# Designing a minibinder for a Pelagibacterium DUF3717 protein

A leucine ringed by binder side chains marks this site on the DUF3717 domain-containing protein from Pelagibacterium. It sits on a target strand that pairs with the first strand of an 86-residue minibinder, whose second and third helices lie against the target's helical surface.

Target sequence: MKTLTRNELALMLVWTFRDQRVESAAKPHGDALALYCNVMALPVAEAATIVHHARSGDVPPSDPVALARWTRGMILLCDMLAQPMCSLSIAEADGKPAGLAA

Starting binder: VSSNSPYLLIEVRRGDKTVRKYIPRKSSDEQVSDVIVEAVLEASRLTGGRKFSREEIVSLMSDLALSGVLPAAEIRKLQERLFRMQ

All structures here are computed, so every effect on binding is a prediction rather than a measurement. Each candidate edits the baseline, meaning the best binder so far.

1. What happens when two binder loops are edited together, Ser5 to Ala and Phe52 to Tyr? The candidate scores above the starting design and becomes the baseline. Ala5 gives up a hydrogen bond to the backbone of target Ala93 but rests against Glu92 and Ala93, while binder Pro6 and Tyr7 gain contacts nearby. Tyr52 touches target Cys86, as Phe52 did. Closer packing at the strand's end may explain the gain, though neither edit is tested alone.

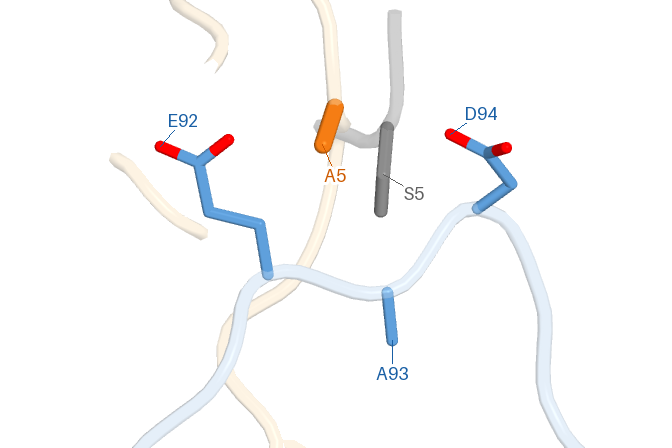
Ser5 to Ala, with the old side chain gray, the new one orange, and target Glu92, Ala93 and Asp94 blue. Here and below, any dashes link polar atoms that lie close in one sampled model; only those that persist from model to model count as bonds in the text.

2. How does Met61 to Phe, in the binder's second helix, fare? It scores far below the baseline and is dropped. Met61 lies against target Cys37, whereas with Phe the binder cannot be placed reliably. A rigid ring probably does not fit where the flexible methionine does.

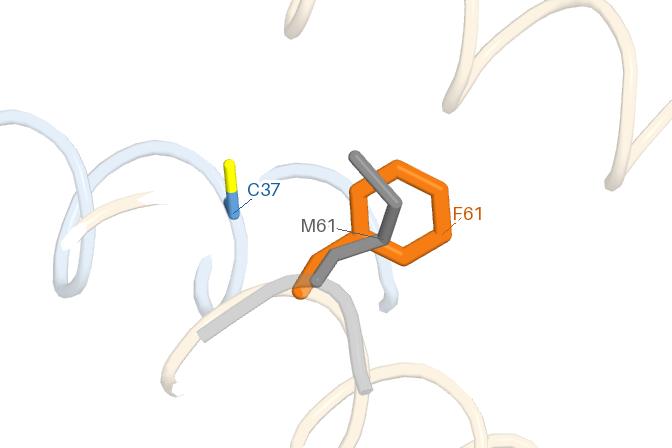
Met61 to Phe, beside target Cys37.

3. What does Asp63 to Ser do in the same helix? The modelled interaction gets much weaker, so Asp63 stays. Both side chains hydrogen-bond to the backbone of target Leu88, but Ser leans on Ser87 instead of Leu88. Binder Arg76 also loses its bond to the backbone of target Glu23, while binder Leu64 gains contacts. These mixed changes do not readily explain so large a drop.

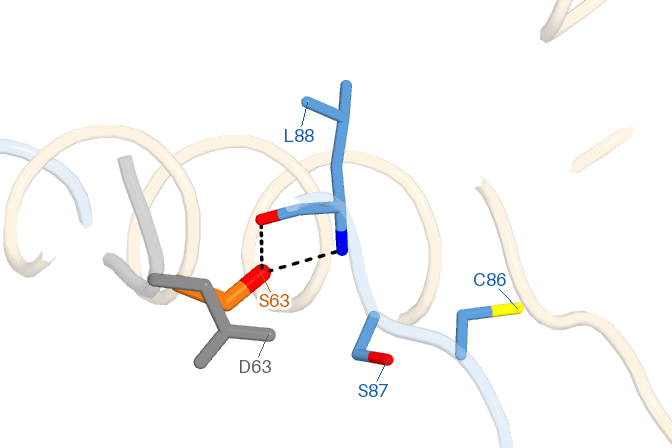
Asp63 to Ser, with target Cys86, Ser87 and Leu88.

4. What follows from reversing a charge in the second helix, Glu55 to Arg? The edit is predicted to be helpful and joins the baseline. Glu55 only grazes target Met80 and Met85. Arg55 settles against both, forms a salt bridge with Asp79 and hydrogen-bonds to the backbone of Gln83, although binder Arg54 lets go of target Ala41. The gain could come from the new contacts or from removing a negative charge near Asp79.

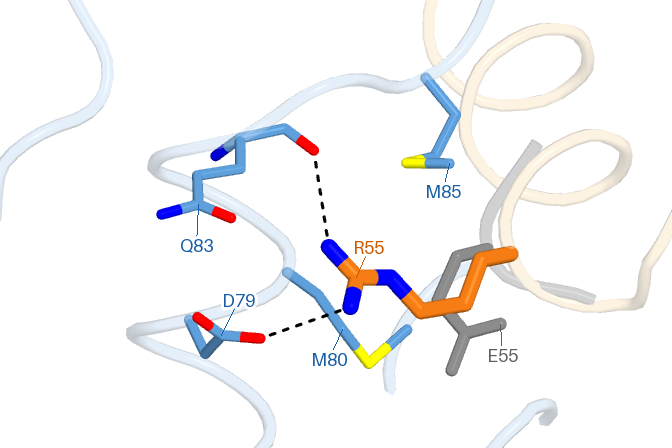
Glu55 to Arg, among target Asp79, Met80, Gln83 and Met85.

5. Does Val1 to Ser, at the binder's N-terminus, matter? It scores about level with the baseline, which keeps Val1. Neither residue makes lasting contact with the target, so the added polarity presumably has little to act on.

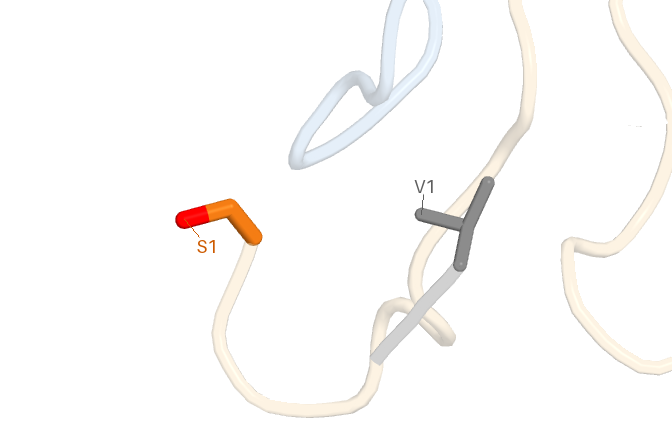
Val1 to Ser, with the old binder laid onto the new pose and no target residue near enough to draw.

6. What about Leu8 to Asp in the first strand, together with Val58 to Ile in the second helix? The pair is predicted to be very harmful and is discarded. In the baseline, Leu8 touches target Ile90, and Val58 fits among Asn38, Ala41 and Met80. The candidate has no dependable bound arrangement. A charge beside the nonpolar Ile90, extra bulk at position 58, or both could be responsible.

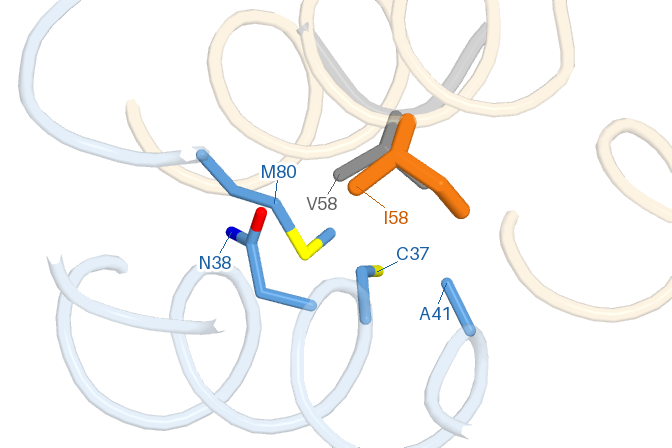
Val58 to Ile, with target Cys37, Asn38, Ala41 and Met80.

7. How does the second helix respond to Leu66 to Gly? The modelled interaction gets far weaker, and Leu66 is retained. Leucine covers target Asp31 and Ala34, while glycine makes no steady contact and the binder shifts. Lost packing is a likely cause, and glycine's flexibility may also loosen the helix.

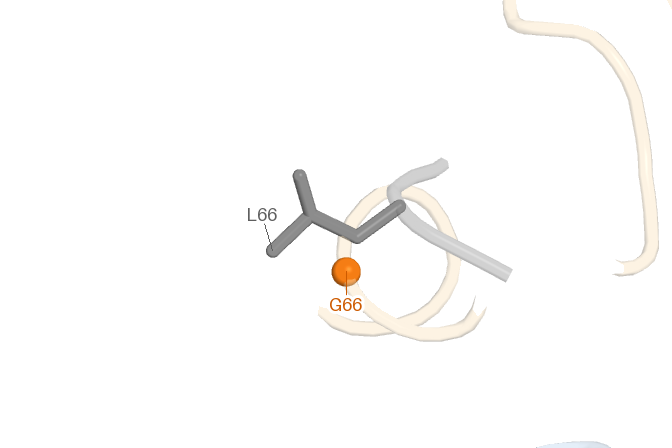
Leu66 to Gly, with the old binder overlaid on the new pose and no target residue within drawing range.

8. Where does Ser59 to Leu, also in the second helix, rank? It scores far below the baseline and is set aside. Ser59 nestles against target Met85 and Cys86 and hydrogen-bonds to their backbone. With Leu, the binder's placement becomes uncertain, plausibly because the side chain has no hydroxyl and needs more room than this target loop allows.

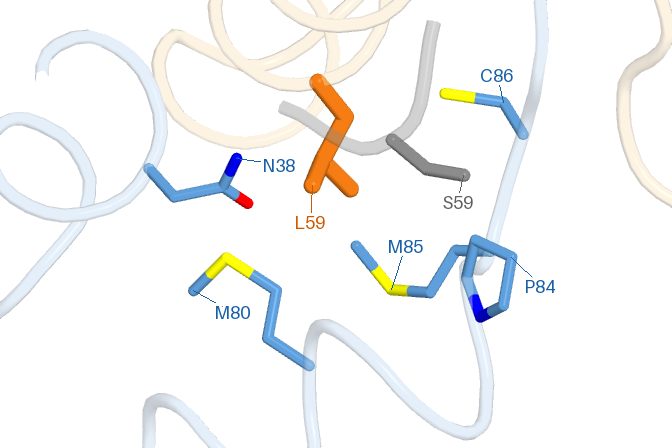
Ser59 to Leu, with target Asn38, Met80, Pro84, Met85 and Cys86.

9. What does Val58 to Ala do on its own? The modelled interaction gets much stronger, and Ala58 enters the baseline. Valine touches target Asn38, Ala41 and Met80, while alanine touches only Asn38. Meanwhile binder Arg54 regains target Ala41, and Arg55 packs against Asp79, though Ser59 loses some contact. A smaller side chain may let the helix seat more comfortably, and alanine also favors helices more than valine does. This reading fits the Ile58 candidate too.

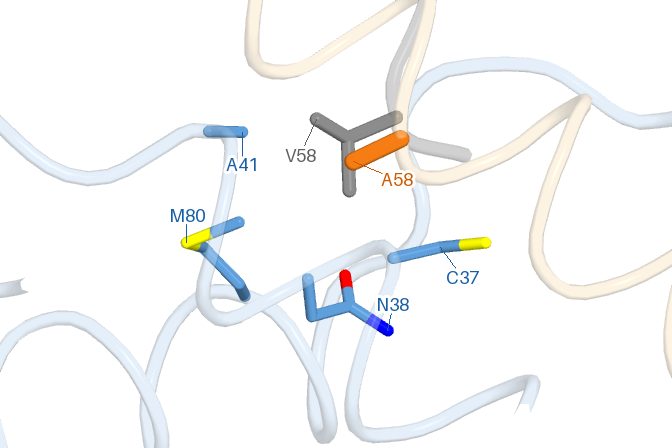
Val58 to Ala, with target Cys37, Asn38, Ala41 and Met80.

10. What is the effect of Arg55 to Ser? It is predicted to be harmless but no improvement, so Arg55 remains. Ser55 keeps contact with target Met80 and gives up the rest, including the Asp79 salt bridge, while binder Arg54 gains a bond to the backbone of target Ala41. Since the bridge is dispensable here, the earlier gain may owe more to removing Glu than to adding Arg.

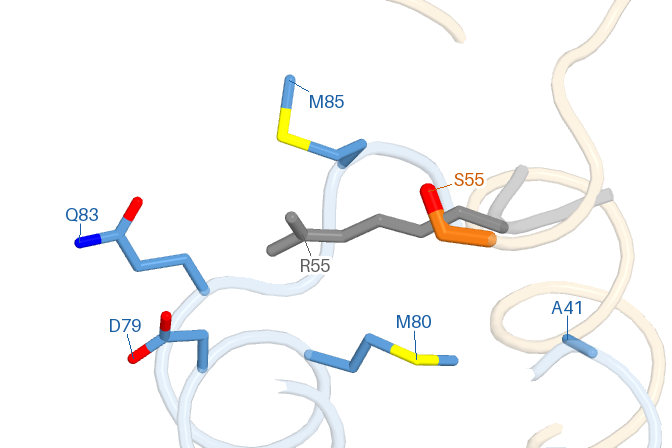
Arg55 to Ser, with target Ala41, Asp79, Met80, Gln83 and Met85.

11. How does Pro6 to Glu, in the loop before the first strand, compare? The modelled interaction is about unchanged, and the baseline stands. Either residue merely brushes target Ala93. Binder Tyr7 and Tyr22 lose contact with target Asp94 and Gly95 respectively, which suggests that these peripheral contacts contribute little.

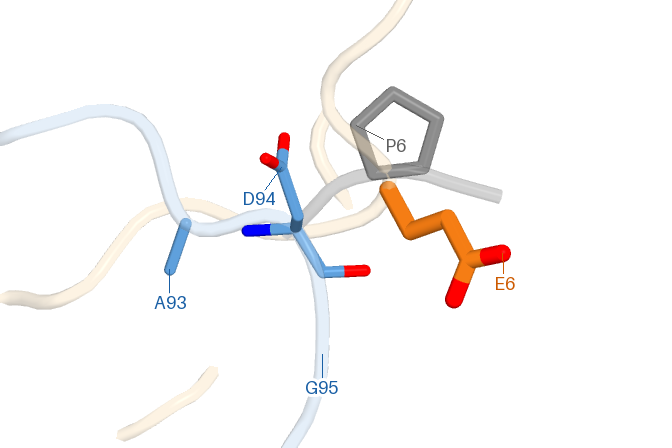
Pro6 to Glu, near target Ala93, Asp94 and Gly95.

12. What comes of Ile36 to Met in the first helix, combined with Arg54 to Trp in the second? The candidate scores about the same as the baseline and is not adopted. Met36 still meets target Leu88, and Trp54 still meets Ala41, though without arginine's bond to the Met40 backbone. Binder Ile10 picks up Leu88 as Val12 and Leu60 lose it. Both positions seem tolerant, unless the two effects cancel.

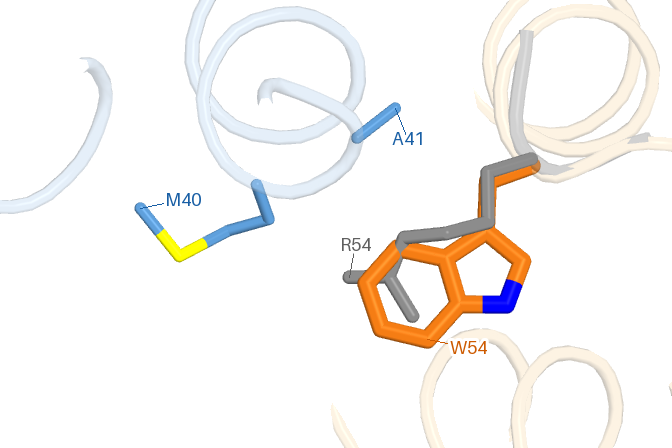
Arg54 to Trp, beside target Met40 and Ala41.

13. Does Leu8 to Val change the picture? The edit is predicted to be harmless, with no gain to carry forward. Leu8 lies against target Ile90 and Glu92, whereas Val8 only skims the strand, and binder Arg25 loses its salt bridge to Glu92. Valine is nonpolar and well suited to strands, which may be enough here.

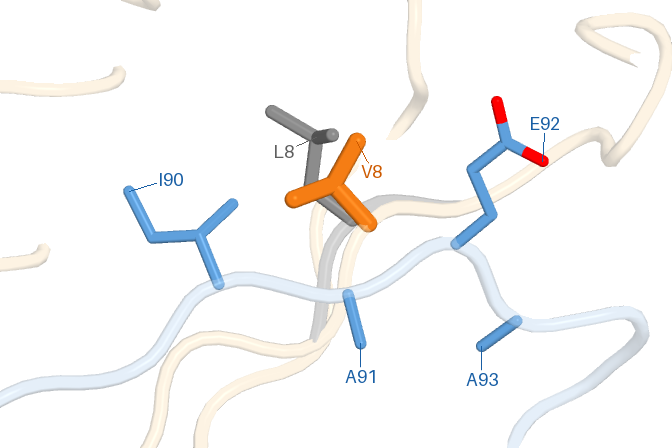
Leu8 to Val, along target Ile90, Ala91, Glu92 and Ala93.

14. How do Leu60 to Met in the second helix and Ile75 to Val in the third perform together? They score far below the baseline, and neither is kept. Leu60 spans target Cys86, Ser87 and Leu88, and Met60 trades Ser87 for Met85. Val75 loses isoleucine's contact with target Leu33, and the binder shifts. Exact nonpolar shape seems to matter, but the loss cannot be assigned to one edit.

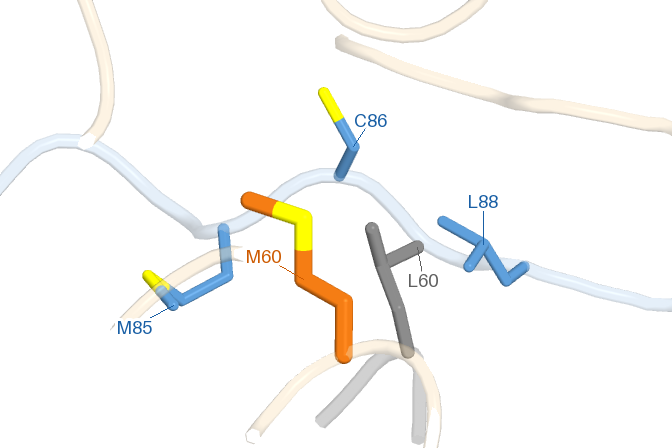
Leu60 to Met, with target Met85, Cys86 and Leu88 and the old binder laid onto the new pose.

15. What results from Ser62 to Arg plus Leu66 to Ala, both in the second helix? The modelled interaction gets weaker, so the baseline holds. Arg62 touches target Ala34 as serine does, but Ala66 loses leucine's contacts with Asp31 and Ala34. The Gly66 result points toward the missing leucine, although Arg62 may contribute.

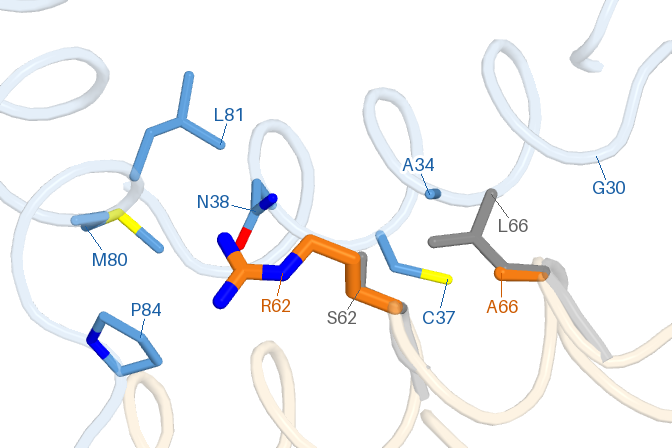
Ser62 to Arg and Leu66 to Ala, with target residues including Gly30, Ala34, Cys37 and Asn38.

16. What does Ile10 to Trp do in the first strand? It scores roughly even with the baseline, and Ile10 stays. Trp10 keeps the contact with target Ile90 and also reaches Leu88, which binder Val12 no longer touches. The large ring may simply exchange one nonpolar contact for another.

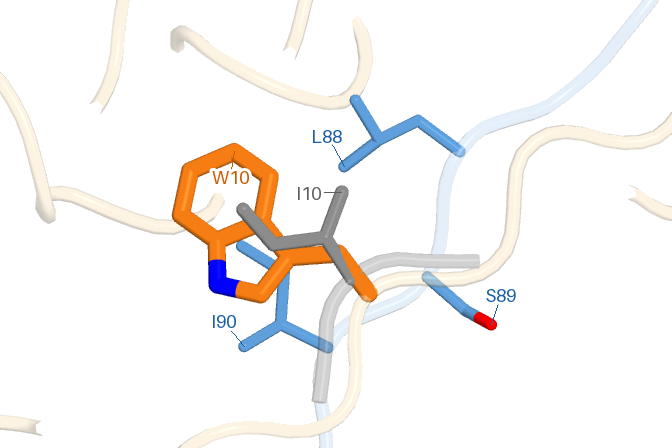
Ile10 to Trp, with target Leu88, Ser89 and Ile90.

The best design overall is candidate 9, which carries Ser5 to Ala, Phe52 to Tyr, Glu55 to Arg and Val58 to Ala. It scores far above the start, and its interface is predicted with confidence.

Final binder: VSSNAPYLLIEVRRGDKTVRKYIPRKSSDEQVSDVIVEAVLEASRLTGGRKYSRREIASLMSDLALSGVLPAAEIRKLQERLFRMQ

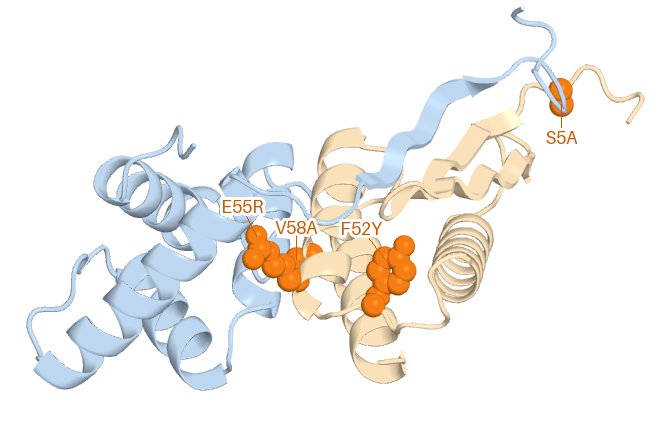
The final complex, with the target pale blue, the binder pale orange and the side chains that differ from the start as orange spheres.

The predictions favor a binder that pairs with the target's strand and covers its nonpolar side chains. Binder residues 7, 9, 11 and 13 make backbone hydrogen bonds to target Ala93, Ala91, Ser89 and Ser87. Nonpolar residues at 8, 10, 12 and 36 cover target Leu88 and Ile90, with some freedom of size at 8, 10 and 36.

Along the binder's second helix, the predictions favor a small Ala at 58, backbone-bonding Ser at 59 and Asp at 63, flexible Met at 61, and Leu at 66 against target Asp31 and Ala34. Leu60 and Ile75 are best kept, though they are tested only together, and position 55 accepts Arg or Ser. The choices to avoid are Glu at 55, extra bulk at 58 or 59, Phe at 61, Ser at 63, a shortened side chain at 66, and possibly a negative charge at 8.